A binder for this site on an archaeal NIPSNAP domain-containing protein has to satisfy two kinds of chemistry at once. Aromatic and aliphatic side chains from the target's helices and strands offer surface to bury, but they lie among lysines, arginines and glutamates that need either a partner or access to water.

The target sequence is: MAMYMLYKTTAKSSKEMDDLRVQFQEIYKRHNVDIVGFWTNADAEKEFFYMSRYENEGDYKRKVEELHSDEEYKRLTSKVKEARMDFQSTRLIPKWVAE

The starting design, a 78-residue minibinder, is: GRPPTDAELERFIDNIIAELRIMQPPSAREVAAARGTPAFQRHAREFLARYMAHGLSANEPPADETVNLFVLEWNQRQ

All structures and outcomes here are computed, and none has been tested by experiment.

At the outset, the binder's fourth helix runs along the target from Phe87 to Glu57. Its third helix and the following loop meet the target's Glu65, His68 and Lys81, while its first helix adds contacts at the edge.

The first mutant changes aspartate 64 to tryptophan, and the modelled interface improves greatly. At the start of the fourth helix, the aspartate pairs with target Arg84 and rests on Phe87. The indole instead lies against the target's Tyr7, Phe24, Thr77, Val80 and Phe87 and hydrogen-bonds to Tyr50, apparently filling a hydrophobic pocket. Binder Glu19 picks up Arg84, although binder Glu65 loses hold of target Tyr7. This mutant becomes the parent sequence, on which further changes are built.

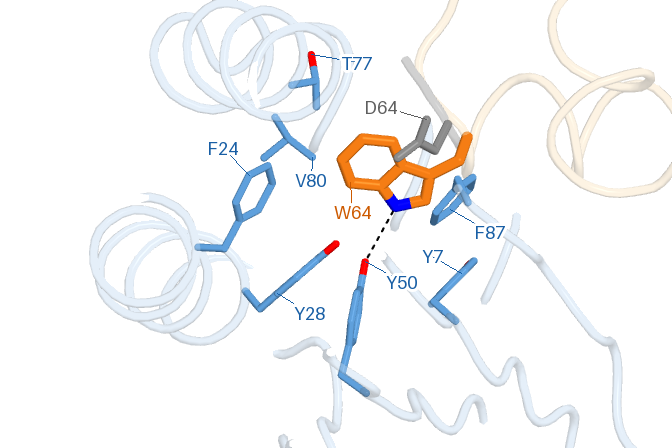
Aspartate 64 to tryptophan, with the old side chain gray, the new one orange and target residues, including Tyr7, Phe24, Tyr50 and Phe87, blue. In every panel, a dashed line is a polar contact in that particular model; the text counts only contacts that most of the models share.

Changing leucine 56 to methionine, threonine 66 to serine and leucine 72 to phenylalanine is predicted to diminish binding. The methionine adds target Lys74 to its His68 contact, the serine keeps the hydrogen bond to His68, and the phenylalanine extends from target Met3 and Glu57 to Tyr60 and Lys61. Binder Glu73, however, ends up near the like-charged target Glu65. No single change can be blamed, and all are dropped.

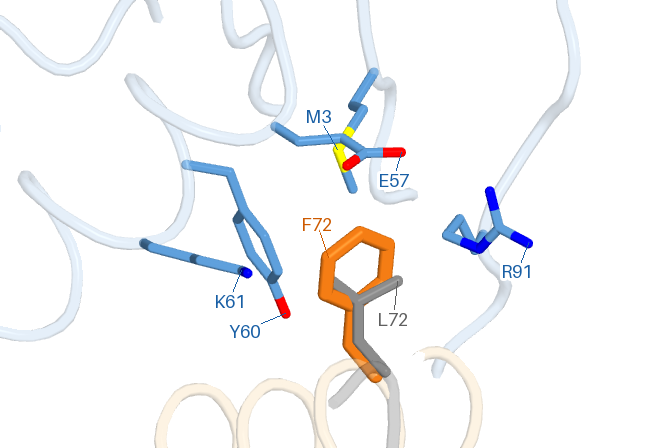
Leucine 72 to phenylalanine, beside target Met3, Glu57, Tyr60 and Lys61.

Proline 61 to threonine leaves the score essentially level. This loop residue hydrogen-bonds to target Lys81 through its backbone, which threonine does equally well, and extra packing against the lysine brings no evident gain. The parent sequence stays as it is.

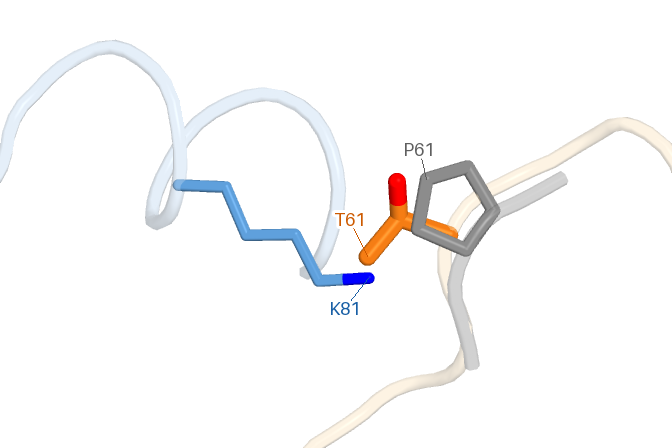
Proline 61 to threonine, next to target Lys81.

A mutant combining proline 61 to alanine, asparagine 68 to aspartate and glutamine 76 to glutamate is expected to enhance affinity. The alanine preserves the backbone bond to target Lys81, and the aspartate retains the packing on target Met5 and the hydrogen bond to Ser89. Glu76 trades a hydrogen bond to target Glu57 for a salt bridge with Lys61, though it now sits near Glu57's negative charge. The added acids may suit the nearby basic residues, but their contributions are not separated. All three changes enter the parent sequence.

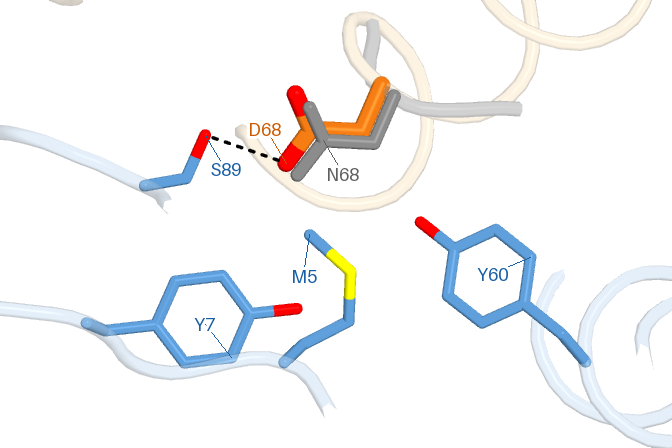
Asparagine 68 to aspartate, among target Met5, Tyr7, Tyr60 and Ser89.

With alanine 63 to serine, the modelled interface deteriorates sharply. The loop alanine's methyl group nestles against target Tyr73 and Thr77, whereas serine scarcely reaches them. The third helix also loses Tyr51's packing and His54's backbone bond to target Ser69. A hydroxyl seems poorly suited to this small nonpolar contact, so alanine stays.

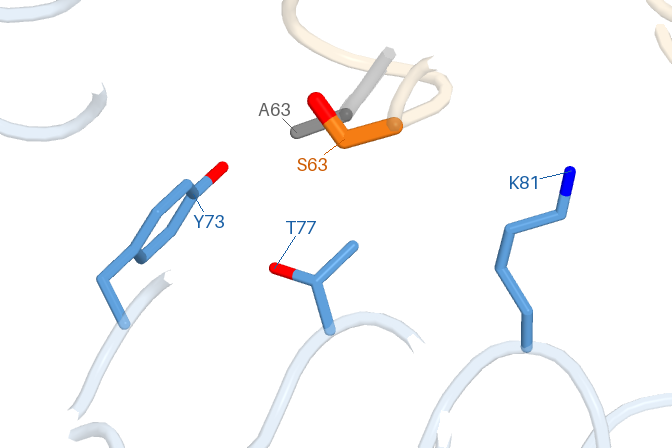
Alanine 63 to serine, with target Tyr73, Thr77 and Lys81.

Changing tyrosine 51 to asparagine and leucine 72 to methionine gives a mutant predicted to bind more tightly. In the third helix, the tyrosine leans on target Glu65 and His68; asparagine gives up the former but adds a hydrogen bond to the histidine. The flexible methionine keeps target Glu57 and Tyr60, leaves Lys61, and reaches Met3 and Arg91 on the strands. Either change could account for the gain, which comes despite the loss of binder Glu76's salt bridge. Both join the parent sequence.

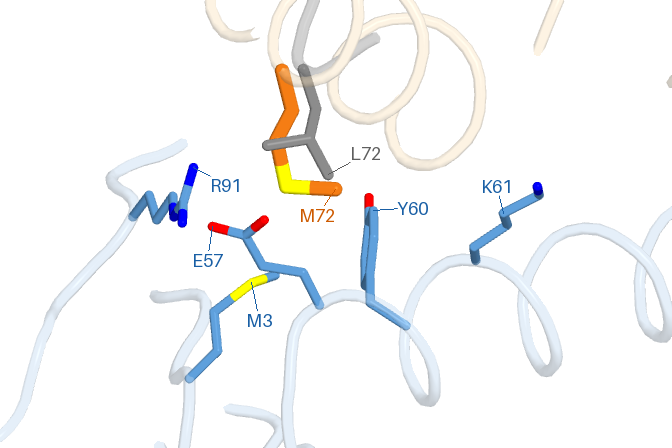
Leucine 72 to methionine, with target Met3, Glu57, Tyr60 and Arg91.

Methionine 23 to glutamate, leucine 69 to methionine and glutamate 73 to lysine are together far inferior by the score. The mutant has no reliable docked arrangement, so only the old contacts can guide us. Binder Met23 covers target Phe87, Leu69 fits against target Tyr60, Lys61 and Val64, and Glu73 grazes Lys61. A charge against the phenyl ring and a lysine facing a lysine are both plausible liabilities. The changes are discarded.

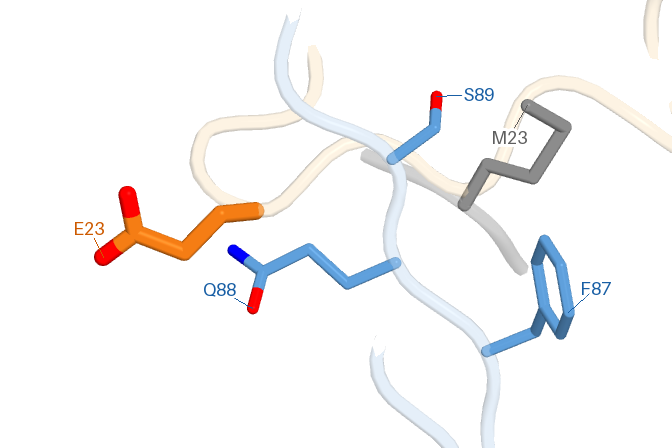
Methionine 23 to glutamate, laid onto the earlier design's pose near target Phe87, Gln88 and Ser89.

Arginine 50 to asparagine makes no appreciable difference to predicted binding. This third-helix arginine forms a salt bridge with target Glu65 but also lies against the positive Lys61. Asparagine hydrogen-bonds to the glutamate, and binder Glu73 now pairs with the lysine. Gains and losses may simply cancel, and the parent sequence keeps its arginine.

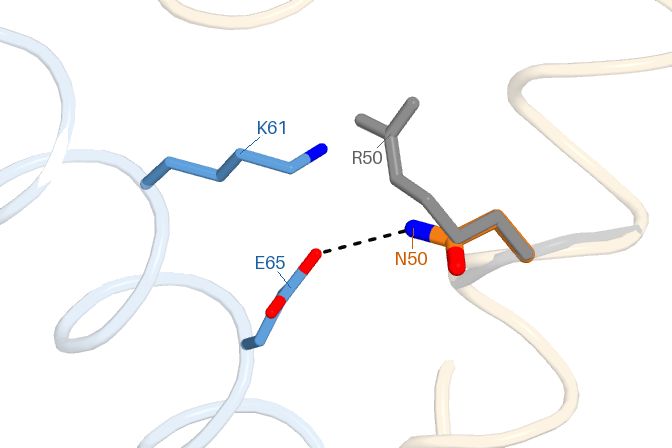
Arginine 50 to asparagine, with target Lys61 and Glu65.

The pairing of tryptophan 64 to leucine with threonine 66 to isoleucine is expected to reduce affinity severely. No binding mode can be assigned with confidence. Leucine is presumably too small for the tryptophan's pocket and cannot hydrogen-bond to target Tyr50, while isoleucine lacks the hydroxyl that engages target His68. Neither is kept.

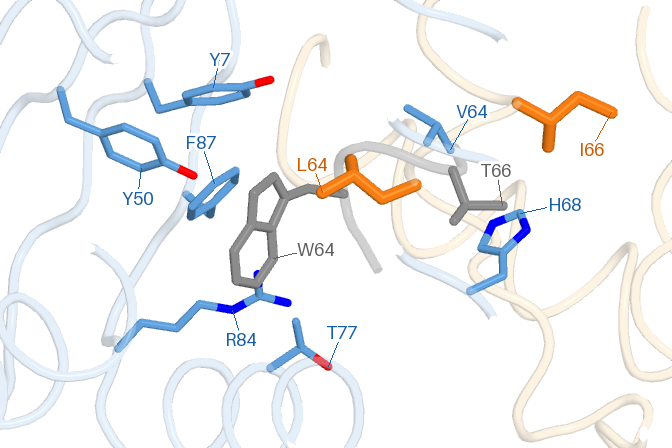
Tryptophan 64 to leucine and threonine 66 to isoleucine, laid onto the earlier design's pose near target Tyr7, Tyr50, His68 and Phe87.

For methionine 23 to tyrosine with leucine 56 to threonine, predicted binding is much weaker. Again the placement is uncertain. The parent residues rest on target Phe87 and His68, respectively, and a rigid ring or a short branched side chain may fail to reproduce those fits. The parent sequence is unchanged.

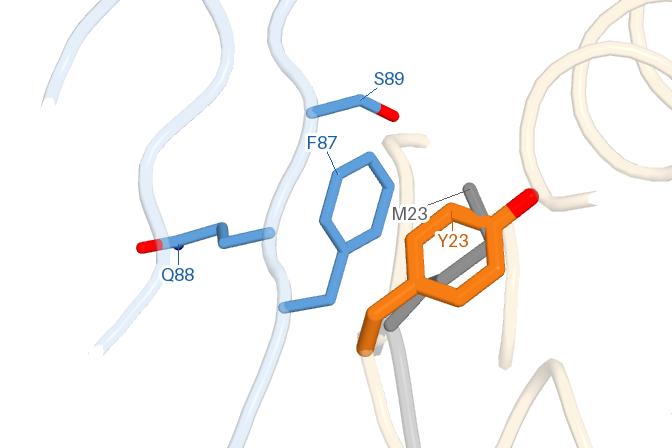
Methionine 23 to tyrosine, near target Phe87, Gln88 and Ser89.

Histidine 54 to asparagine is inferior by the score. Both residues, in the third helix, pack against target Glu65 and make a backbone-to-backbone hydrogen bond with Ser69, so the contacts do not explain the drop. Histidine is retained.

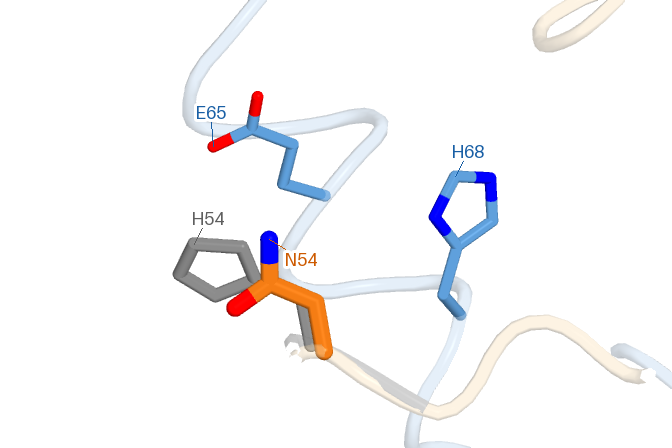
Histidine 54 to asparagine, beside target Glu65 and His68.

When arginine 50 to lysine, leucine 56 to phenylalanine and glutamate 65 to glutamine are combined, the modelled interface deteriorates markedly. The lysine loses the salt bridge to target Glu65, while the phenylalanine still meets target His68. Binder Gln65 keeps the glutamate's hydrogen bonds to target Tyr28 and Tyr73 and adds Tyr50, but no longer packs on Tyr60. A carboxylate may be the better partner for these tyrosine hydroxyls, though the change at 56 could matter as much. None is adopted.

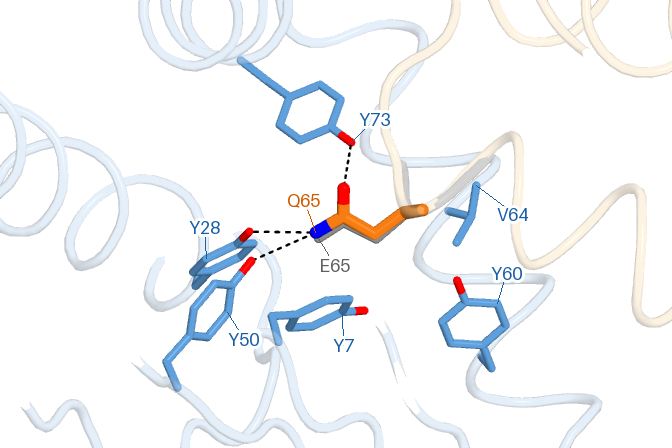
Glutamate 65 to glutamine, among target Tyr28, Tyr50, Tyr60 and Tyr73.

Isoleucine 22 to lysine is predicted to weaken binding. The first-helix isoleucine only brushes target Arg84 and Phe87, and the lysine just Phe87, yet the neighbouring salt bridge from binder Glu19 to Arg84 disappears. The new positive charge may disturb that pair, and isoleucine stays.

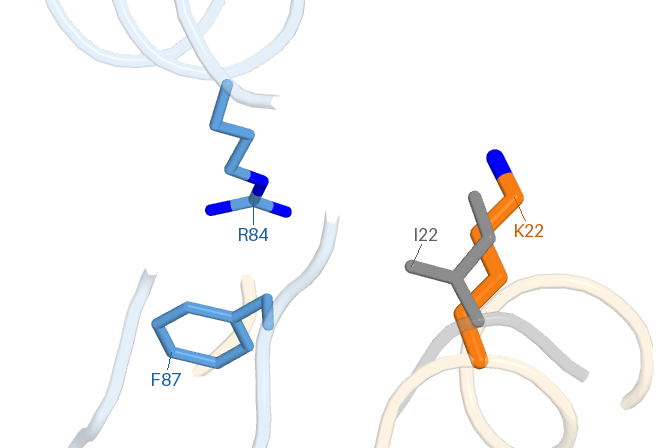
Isoleucine 22 to lysine, near target Arg84 and Phe87.

A mutant carrying glutamate 65 to methionine, leucine 69 to isoleucine and glutamate 73 to aspartate is expected to lose much of its affinity. The methionine packs against target Tyr60, Val64, Leu67 and Tyr73 but forfeits the hydrogen bonds to the tyrosines. Isoleucine keeps the leucine's partners, and the aspartate gains a salt bridge with target Lys61. Stranded tyrosine hydroxyls are a likely cost, though untested in isolation. The parent sequence stands.

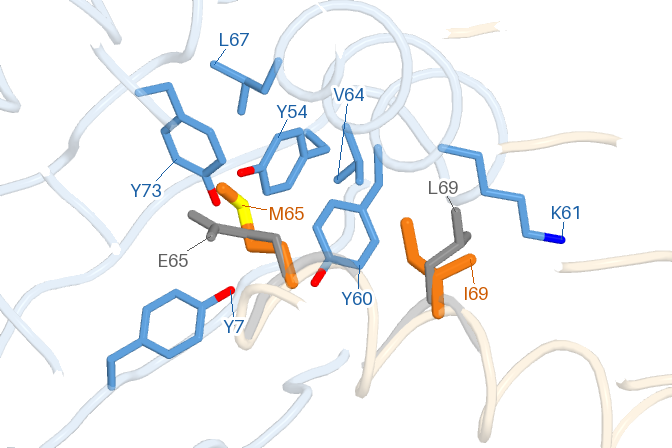
Glutamate 65 to methionine and leucine 69 to isoleucine, with target Tyr60, Lys61, Val64, Leu67 and Tyr73.

Proline 62 to asparagine, alanine 63 to valine and tryptophan 64 to lysine jointly score far below the parent sequence. The complex cannot be modelled dependably. These positions normally hold target Lys81, the Tyr73 and Thr77 surface, and the aromatic pocket. Lysine would put a charge in that pocket and valine could crowd the alanine's niche. All are set aside.

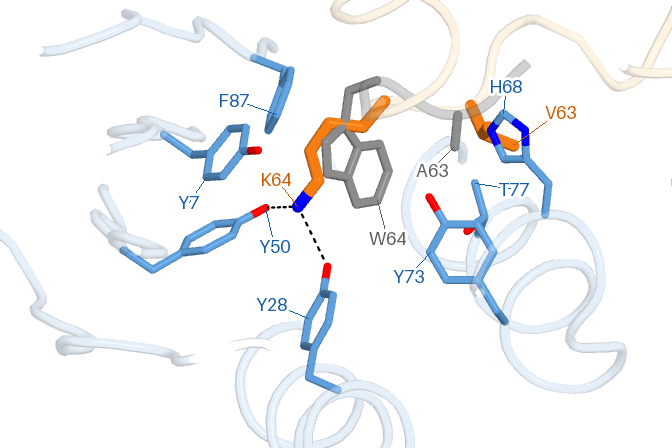
Tryptophan 64 to lysine and alanine 63 to valine, with target Tyr7, Tyr50, Tyr73, Thr77 and Phe87.

Changing isoleucine 22 to lysine, leucine 69 to phenylalanine and glutamate 73 to glutamine is predicted to diminish binding drastically. No trustworthy pose emerges. Lys22 is already unfavourable alone, the phenyl ring may be too bulky for the space beside target Tyr60 and Val64, and glutamine removes a negative charge near target Lys61. These changes go no further.

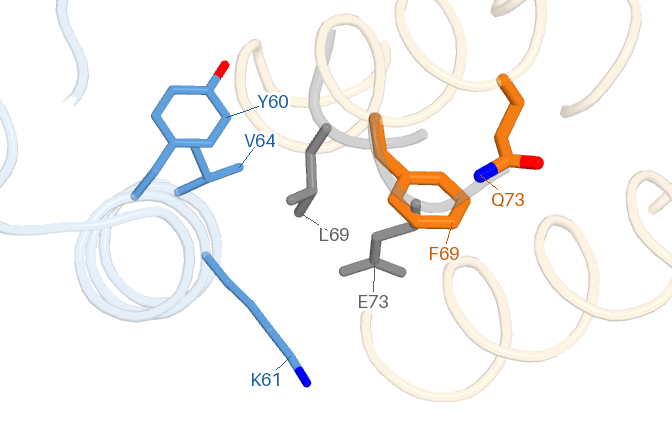
Leucine 69 to phenylalanine and glutamate 73 to glutamine, laid onto the earlier design's pose by target Tyr60, Lys61 and Val64.

Proline 62 to glycine yields a mutant predicted to bind far more weakly. The backbone bond to target Lys81 survives, but binder His54 loses its backbone bond to target Ser69, and Arg50 leaves target Lys61. Proline probably stiffens the loop that positions the third helix relative to the fourth, and it is kept.

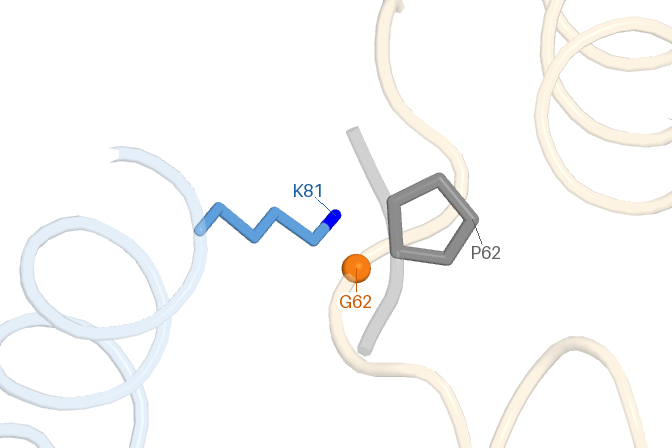
Proline 62 to glycine, next to target Lys81.

With leucine 56 to isoleucine, the modelled interface deteriorates substantially. Both isomers pack on target His68, and binder Thr66 even gains packing there, so the contacts offer no clear explanation. The loop may need leucine's particular shape, which would fit the poor results of the mutants carrying methionine, threonine or phenylalanine here. Leucine remains.

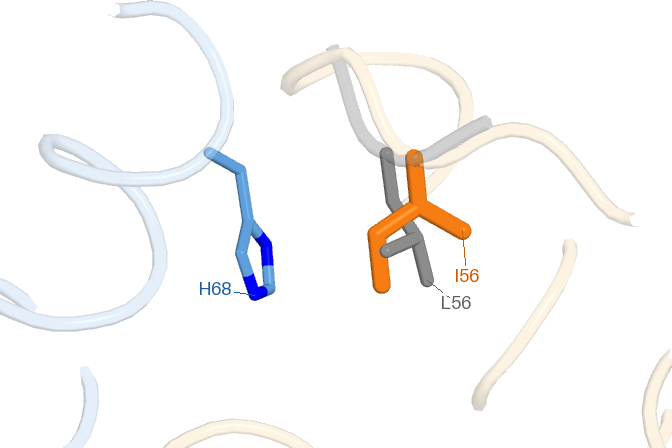
Leucine 56 to isoleucine, against target His68.

The best design overall is thus the parent sequence carrying Asn51, Ala61, Trp64, Asp68, Met72 and Glu76. Its interface is modelled with confidence, and it is far superior to the start by the score.

Its sequence is: GRPPTDAELERFIDNIIAELRIMQPPSAREVAAARGTPAFQRHAREFLARNMAHGLSANEAPAWETVDLFVMEWNERQ

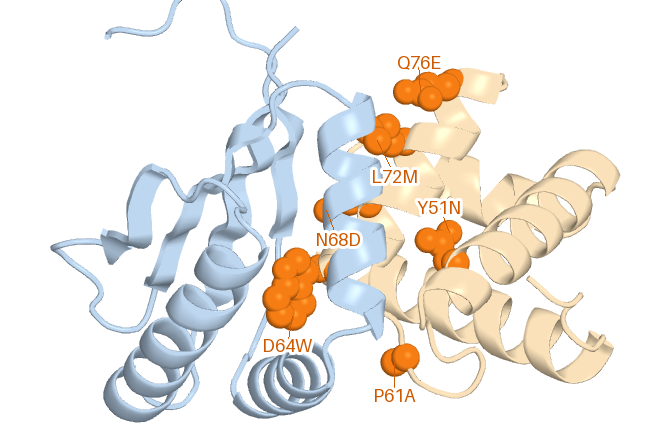
The whole final complex, with the target pale blue, the binder pale orange and side chains that differ from the start shown as orange spheres.

Above all, the predictions favor tryptophan at binder position 64, filling the pocket of target Tyr7, Phe24, Val80 and Phe87 while hydrogen-bonding to Tyr50. Around it they favor a tiny nonpolar side chain at 63, proline at 62 and leucine at 56, each supported by a single substitution, along with histidine at 54 and isoleucine over lysine at 22.

Combined changes give less certain support for a carboxylate at 65 facing target Tyr28 and Tyr73, leucine at 69, and methionines at 23 and 72. The same holds for hydrogen-bonding residues at 51 and 66 toward target His68, and for acids at 68 and 76. Binder positions 50 and 61 tolerate some variation. The things to avoid, by these predictions, are shrinking or charging the tryptophan anchor, making position 63 polar, loosening the loop at 62 and adding positive charge beside target Arg84.